Student: The target is mouse cyclin-dependent kinase inhibitor 3.

Target sequence: MKPPISIQASEFDSSDEEPVDEEQTPIQISWLPLSRVNCSQFLGLCALPGCKFKDVRRNIQKDTEELKSYGIQDVFVFCTRGELSKYRVPNLLDLYQQYGIVTHHHPIPDGGTPDIGSCWEIMEELATCLKNNRKTLIHCYGGLGRSCLAACLLLYLSDSISPQQAIDSLRDVRGSGAIQTIKQYNYLHEFRDKLAAYLSSRDSLSRSVSR

Starting minibinder sequence: SLISKPLMEKIVRNSRKYMRKGKTERAALFLDRAAVYAERMTSEQIQILKRLLRELRKMVKKVKDPEDREFEQVTIDDALRRFDEALEEIRRQQ

Backbone model:
């Protein structure tokens, strides 16, 4: 039986050369079709704009301008603030605001998963953006773990699709590295049970509150 | 499933390569990336990478730019914390 998560060995290649300040390549956005969940919109996924790592020193201003030029109206960011500092983009969210991009900051630990209540908030916000025909982008550090998990969960909310079909859809647009950790994989498969328990408990509390 | 022995050897080899060249920022980020996969490592593999991180932390103390030094220290400490959490989880499963 093949493992559900494969690690790309090339992720751990090294380079002897220093990064070169050259004309940077366009930011790479993968557009996930949502037709399987009866939505004509696409959801964009990318790596962290302006990120510095290995041989790449991206320009945060140029990356953000490029997102605006694609018509991005809403962005969901799963990086923690410590992570934004770590990758030398501590002011990224402020820059999005300066460009008129509505920012939905939902920090999730790298390689991890959100708590179920936070996850439901993310799903509700994503669904609202898509219902309002807003061009929506999600990213974390690599656009492979946390971002693909969120996209899979959005697809899986449809009763017509299985967790594996959601993963396959993401791997078709982001590559075989989509869904990075066993924790993320298991969360996706356990999601409906966890969500149902959460919503049932929340409904009980809501009924007991006056109004 | 555990990471393969050749992949672990590649991680160690290339981490040491960056450290020998004094590329402390790259080494820190490289080992931090490896920590994402700690759940796929044995206790022995984790201890090897923690030793590299502790060695790197000593090197980072000599980094001149205080913002670069602080960034690298935080990155190393975050990676060490992840490996410690993975070791604790391994003990809980035994």
């Amino acid at each position: 039986m093949k493992p559900p998560i494969s690690i790309q060995a090339s992720e751990f290649d090294s380079s002897d050369e220093e990064p070169v300040d050259e004309e940077q390549t366009p930011i790479q956005i993968s557009w996930l079709p949502l037709s399987r969940v009866n939505c004509s919109q696409f959801l964009g996924l990318c790596a962290l704009p302006g990120c510095k790592f290995k041989d790449v020193r991206r320009n945060i201003q140029k990356d953000t301008e490029e997102l605006k030029s694609y018509g991005i109206q809403d962005v969901f960011v799963f990086c923690t603030r410590g992570e934004l500092s770590k990758y030398r983009v501590p002011n990224l969210l402020d820059l999005y605001q300066q460009y008129g991009i509505v920012t939905h900051h939902h920090p999730i630990p790298d390689g991890g998963t959100p708590d179920i209540g936070s996850c439901w908030e993310i799903m509700e916000e994503l669904a609202t953006c898509l219902k309002n025909n807003r061009k929506t982008l999600i990213h974390c550090y690599g656009g492979l773990g946390r971002s693909c998990l969120a996209a899979c969960l959005l697809l899986y909310l449809s009763d017509s699709i299985s967790p594996q079909q959601a993963i396959d859809s993401l791997r078709d647009v982001r590559g075989s590295g989509a869904i990075q950790t066993i924790k993320q994989y298991n969360y996706l498969h356990e999601f409906r049970d966890k969500l149902a328990a959460y919503l049932s408990s929340r409904d009980s509390l809501s009924r007991s509150v006056s109004r | 499933s555990l990471i393969s022995k050749p992949l672990m050897e590649k991680i160690v080899r290339n981490s040491r390569k960056y450290m020998r060249k004094g590329k402390t920022e790259r080494a820190a980020l490289f080992l931090d990336r490896a920590a994402v996969y700690a759940e796929r490592m044995t206790s022995e593999q984790i201890q090897i990478l923690k030793r590299l991180l502790r060695e790197l932390r000593k090197m980072v103390k000599k980094v001149k730019d205080p913002e670069d030094r602080e960034f690298e220290q935080v990155t190393i400490d975050d990676a060490l914390r992840r490996f410690d959490e993975a070791l604790e989880e391994i003990r809980r499963q035994q």

Tutor: All structures and effects on binding discussed here are computed predictions, not measurements.

Student: With the starting binder as the template, what does Lys10→Leu/Arg33→Lys/Arg40→Gln do?

Tutor: Binder Lys10 and Arg33 form salt bridges with target Asp13 and Asp110, respectively, and Arg40 lies against target Ile7 and Ile182. The mutant is predicted to diminish binding. Its placement is uncertain, so no contact explains the loss.

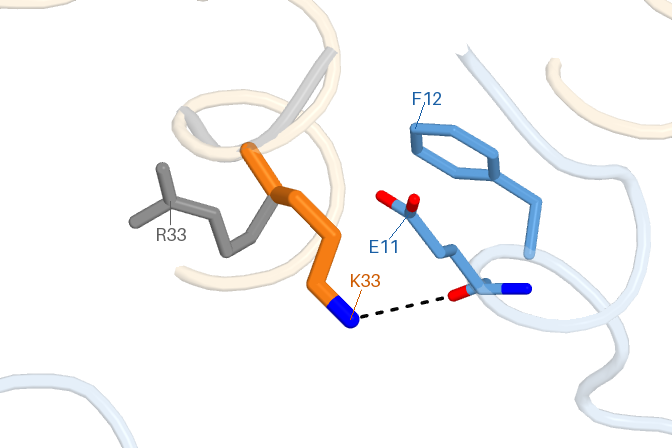
Arg33→Lys near target Glu11 and Phe12, with the old binder overlaid on the new pose, the old side chain gray, the new orange and target residues blue. The close-ups each come from a single predicted structure, whose polar contacts are dashed; the discussion ignores those that don't recur across predictions.

Student: What about Asn14→Arg/Arg33→Lys/Arg81→Glu?

Tutor: Asn14 hydrogen-bonds to the target's Phe12 backbone, Arg33 touches target Phe53 and Tyr141 besides Asp110, and Arg81 has no stable partner. Predicted affinity is lower, with no reliable pose to show which substitution matters.

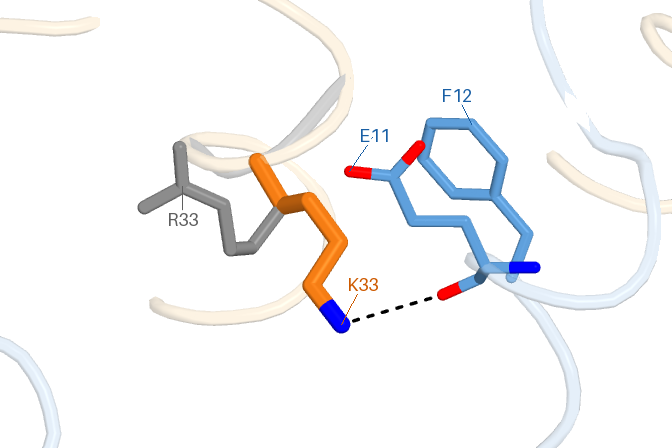
Arg33→Lys near target Glu11 and Phe12, with the old binder overlaid on the new pose.

Student: And Leu7→Tyr/Tyr37→Leu/Arg40→Phe?

Tutor: All three original residues touch target Ile7, and Tyr37 also meets target Phe12 and hydrogen-bonds to Glu11. This is predicted to diminish binding. The pose is doubtful, though leucine's inability to make that hydrogen bond may contribute.

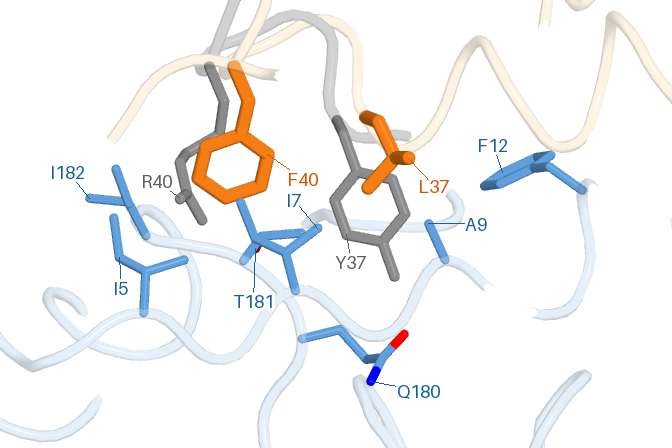
Arg40→Phe and Tyr37→Leu with target Ile7, Phe12 and Ile182.

Student: What does Leu29→Glu do alone?

Tutor: Leu29, in helix 2, rests against target Phe53 and Tyr87. Predicted affinity is lower, and the binder cannot be placed reliably. In this template, a charge may be a poor replacement for a nonpolar contact with those rings.

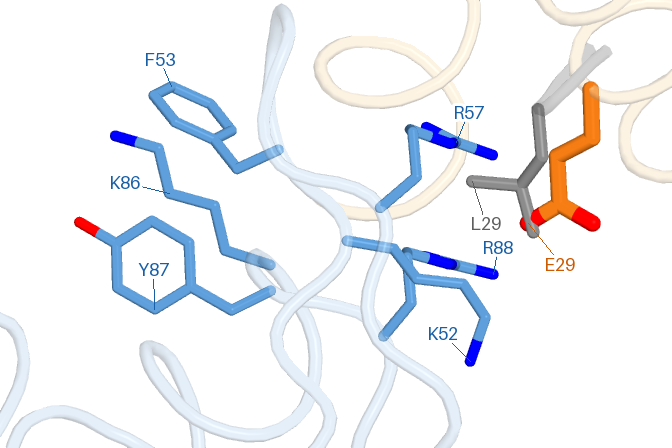
Leu29→Glu with target Phe53, Lys86, Tyr87 and Arg88.

Student: How about Asp32→Asn/Arg33→Lys/Asp68→Glu?

Tutor: The original residues form salt bridges with target Lys86, Asp110 and Arg88, respectively. The combination is predicted to diminish binding. Neutralizing Asp32 could cost attraction to Lys86, but there is no trustworthy pose to confirm it.

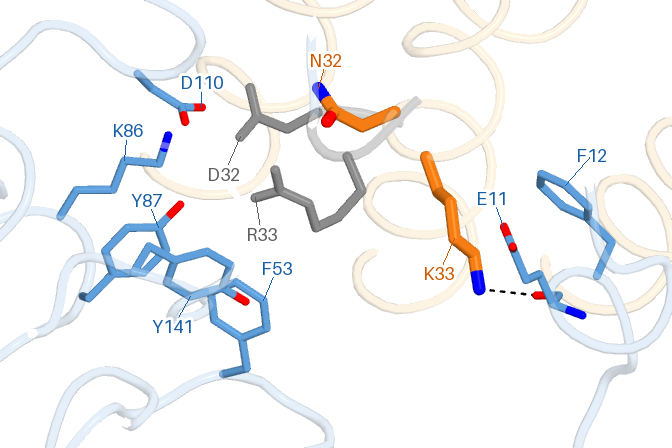
Arg33→Lys and Asp32→Asn with target Phe53, Lys86 and Asp110.

Student: And Arg33→Trp?

Tutor: Arg33 lies against target Phe53 and Tyr141 while pairing with Asp110. With tryptophan, predicted affinity is lower. Its contacts are unresolved, but a bulky neutral ring plausibly suits this site less than a flexible positive chain.

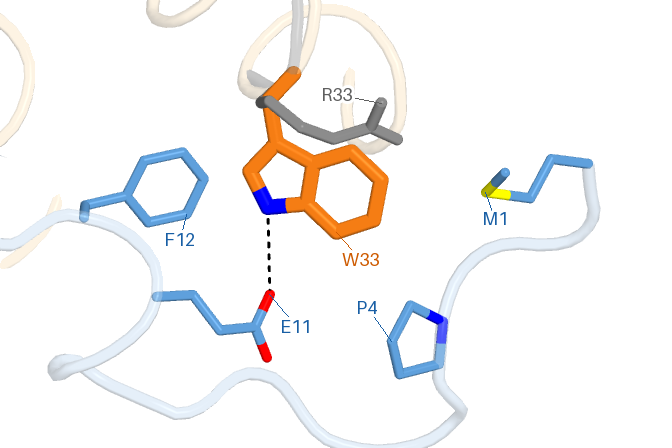
Arg33→Trp near target Met1, Pro4, Glu11 and Phe12, with the old binder overlaid on the new pose.

Student: What happens with Arg33→Lys/Arg40→Gln/Arg82→Lys?

Tutor: Arg33 and Arg82 share target Asp110, while the loop residue Arg40 touches target Ile7 and Ile182. This mutant is predicted to boost binding and becomes the template. Lys33 shifts to target Glu11 and Phe12, Gln40 stays against Ile182, and Lys82 keeps the Asp110 bridge. Less crowding of positive charge around Asp110 might help. Still, the first two substitutions also appeared in a losing mutant, and none is isolated here.

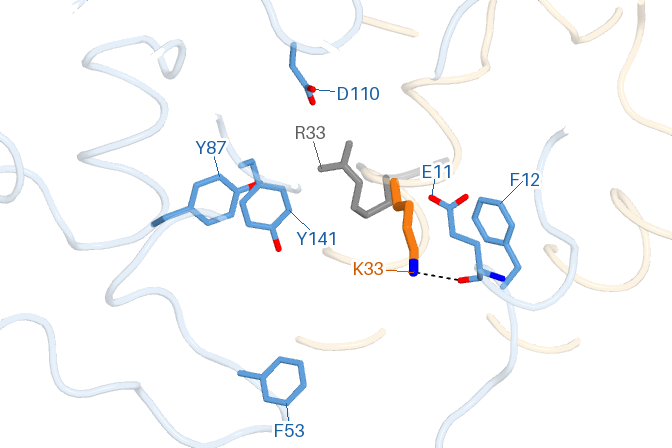
Arg33→Lys with target Glu11, Phe12, Phe53 and Asp110.

Student: What about Ser1→Gly/Val36→Gly/Glu67→Asp?

Tutor: Ser1 has no lasting contact, Val36 grazes the target around Asp110 and Gln180, and Glu67 just reaches target Arg88. Predicted affinity is much lower, without a dependable pose. Such light contacts do not explain it, although glycine at 36 could destabilize helix 2.

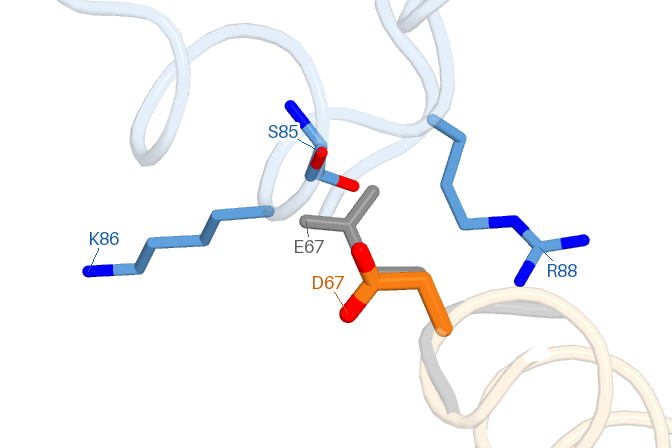
Glu67→Asp near target Ser85, Lys86 and Arg88, with the old binder overlaid on the new pose.

Student: And Arg26→Ser?

Tutor: Arg26, in helix 2, forms a salt bridge with target Asp55. Predicted affinity is about unchanged, so the template stays. Ser26 hydrogen-bonds to Asp55, while binder Lys23 and Glu25 gain bridges to target Asp55 and Arg88. These may offset the missing arginine and some lost helix 4 packing.

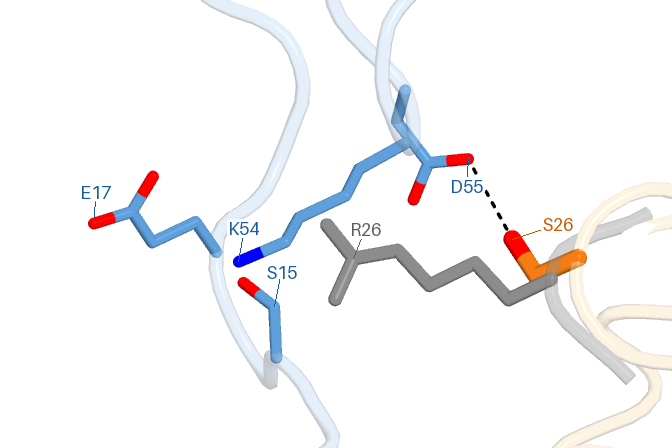
Arg26→Ser with target Ser15, Glu17, Lys54 and Asp55.

Student: How does Ser1→Gln/Ile3→Val/Asp78→Glu fare?

Tutor: Ser1 is free of steady contacts, Ile3 brushes target Ile7, and Asp78 pairs with target Lys86. The set is predicted to diminish binding. Glu78 keeps that bridge and Gln1 reaches target Pro3, but binder Lys17 and Glu25 lose bridges to target Asp16 and Lys52. Other contacts form too, leaving the cause unclear.

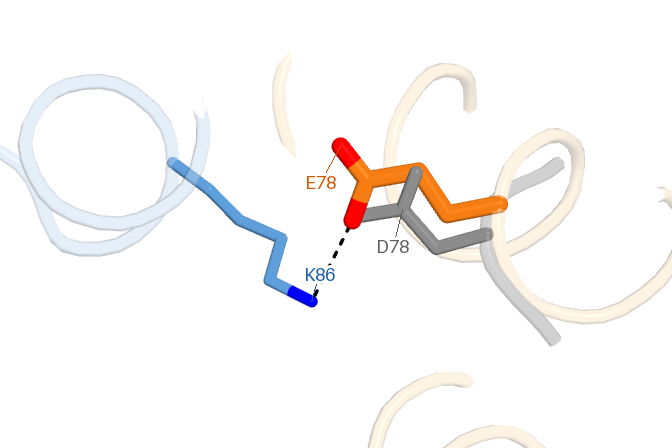
Asp78→Glu with target Lys86.

Student: What about Lys17→His/Lys21→Tyr/Asp32→Ile?

Tutor: Lys17 engages target Ser14 and Asp16, Lys21 has no regular partner, and Asp32 pairs with target Lys86, though close to the like-charged Asp110. Predicted affinity is far lower, and the pose is unreliable. Removing charges that complement separate target patches may be responsible.

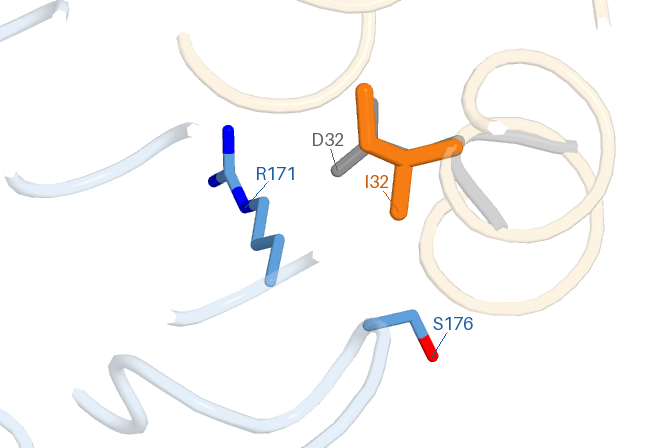
Asp32→Ile near target Arg171 and Ser176, with the old binder overlaid on the new pose.

Student: And Leu29→Glu/Phe30→Met/Gln47→Glu?

Tutor: Leu29 now only skims target Tyr87, Phe30 sits against target Phe12, and Gln47 in helix 3 makes no stable contact. This is predicted to boost binding, and all three carry forward. Met30 keeps the Phe12 contact, while neither glutamate holds the target steadily, so contacts do not explain the gain. Glu29 lost when tried alone; it may be tolerated here because the leucine had already left target Phe53.

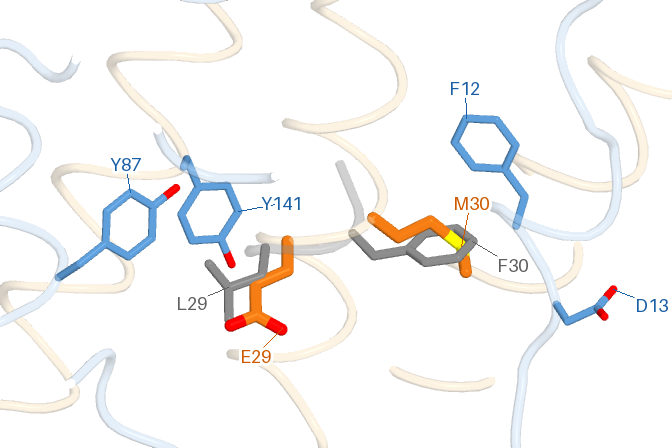
Phe30→Met and Leu29→Glu with target Phe12, Asp13, Tyr87 and Tyr141.

Student: What does Leu7→Trp/Arg26→Lys/Glu67→Asp do?

Tutor: Leu7 nestles against target Ile7 and Ala9, and Arg26 lightly touches target Ser15, Glu17 and Lys54. Glu67 now has a salt bridge and a backbone hydrogen bond with target Arg88. The mutant is predicted to diminish binding sharply and has no credible pose. Tryptophan may be too large, or aspartate too short.

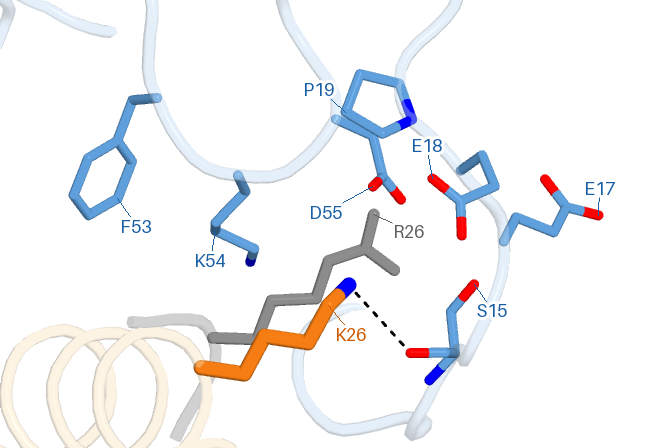
Arg26→Lys with target Ser15, Glu17, Glu18 and Lys54.

Student: How about Ile11→Leu/Gln40→Glu/Glu70→Arg?

Tutor: Ile11 contacts target Phe12, Gln40 contacts target Ile182, and Glu70 lacks a steady partner. Predicted affinity is lower. Leu11 keeps Phe12, Glu40 adds target Ile5 and a hydrogen bond to the Ile182 backbone, and Arg70 grazes target Ser85. Helix 4 loses some contact with target Lys86 and Arg88, which may outweigh the additions.

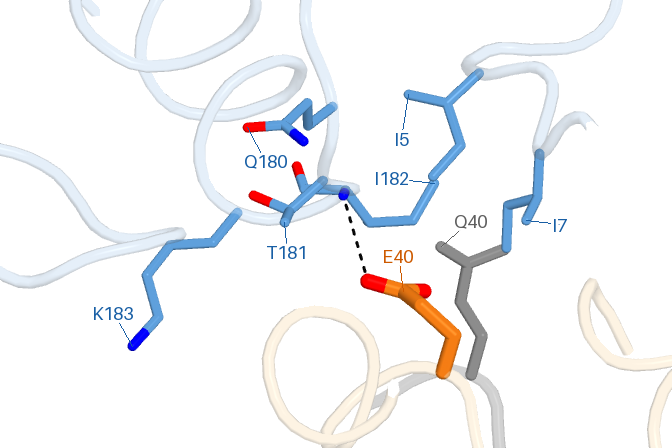
Gln40→Glu with target Ile5, Ile182 and Lys183.

Student: And Arg16→Lys/Thr42→Ser/Thr75→Val?

Tutor: Of these, only Thr75 in helix 4 consistently touches the target, at Lys86. Predicted affinity is higher, making this the template. Val75 still meets Lys86, and the other two remain without stable partners. Binder Lys23, Glu25 and Arg26 gain polar contacts with target Asp16, Arg88 and Lys54, while Lys33 leaves target Glu11 and Phe12. Valine may better suit the hydrocarbon stem of Lys86, though its effect is not isolated.

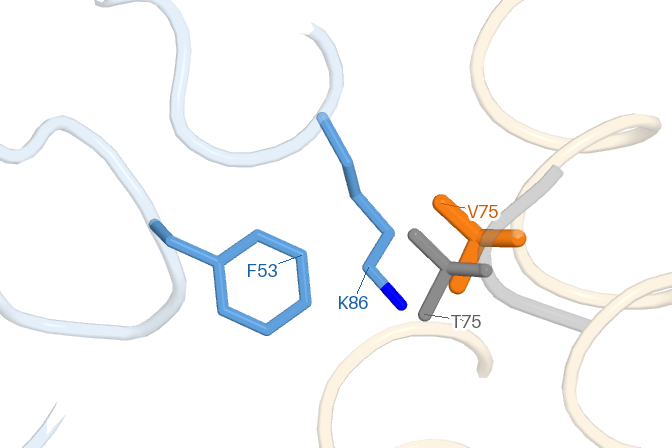
Thr75→Val with target Phe53 and Lys86.

Student: What about Lys33→Arg?

Tutor: Lys33 now lies against target Phe53, Lys54 and Tyr141, hydrogen-bonds to Tyr87 and pairs with Asp110. Restoring arginine is predicted to boost binding, and it is kept. Arg33 retains those contacts and adds a salt bridge to target Glu11, probably because its broad guanidinium group can span both acids. The earlier gain with Lys33 therefore need not have come from the lysine.

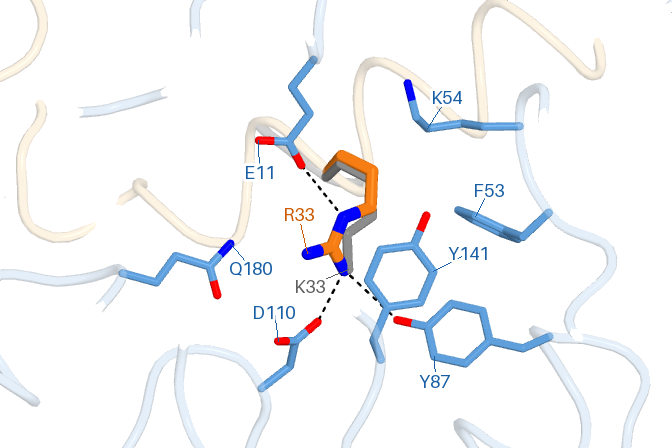
Lys33→Arg with target Glu11, Phe53, Tyr87, Asp110 and Tyr141.

Student: Which design is best overall?

Tutor: This latest template, with a confidently modelled interface and far higher predicted affinity than the start. It carries Arg16→Lys/Leu29→Glu/Phe30→Met/Arg40→Gln/Thr42→Ser/Gln47→Glu/Thr75→Val/Arg82→Lys.

Final sequence: SLISKPLMEKIVRNSKKYMRKGKTERAAEMLDRAAVYAEQMSSEQIEILKRLLRELRKMVKKVKDPEDREFEQVVIDDALRKFDEALEEIRRQQ

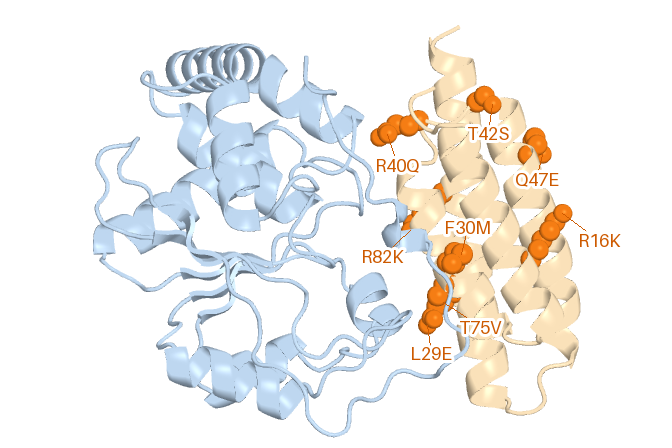
The final complex, with the target pale blue, the binder pale orange and side chains that differ from the start as orange spheres.

Student: So what does this target want from a binder?

Tutor: The predictions favor nonpolar packing around target Phe12, supplied by binder Leu7, Ile11, Met30, Ala34 and Tyr37. Beside it, binder Lys10 and Lys21 complement target Asp13 and Asp16, while Asn14, Lys17 and Tyr18 offer hydrogen bonds to the same stretch.

Around target Phe53, Lys86 and Arg88, they favor packing from binder Phe71 and Val75, bordered by acids at 25, 32 and 78. Arginine at binder position 33, linking target Glu11 and Asp110, has the most direct support; most other preferences rest on modelled contacts and combined substitutions. Position 26 tolerates serine, and glutamate at 29 depends on its surroundings.

The predictions disfavor tryptophan at 33. More tentatively, they argue against large aromatics at 7, glycine at 36, shortening Glu67 to aspartate, and removing the charges at binder positions 10, 17 and 32.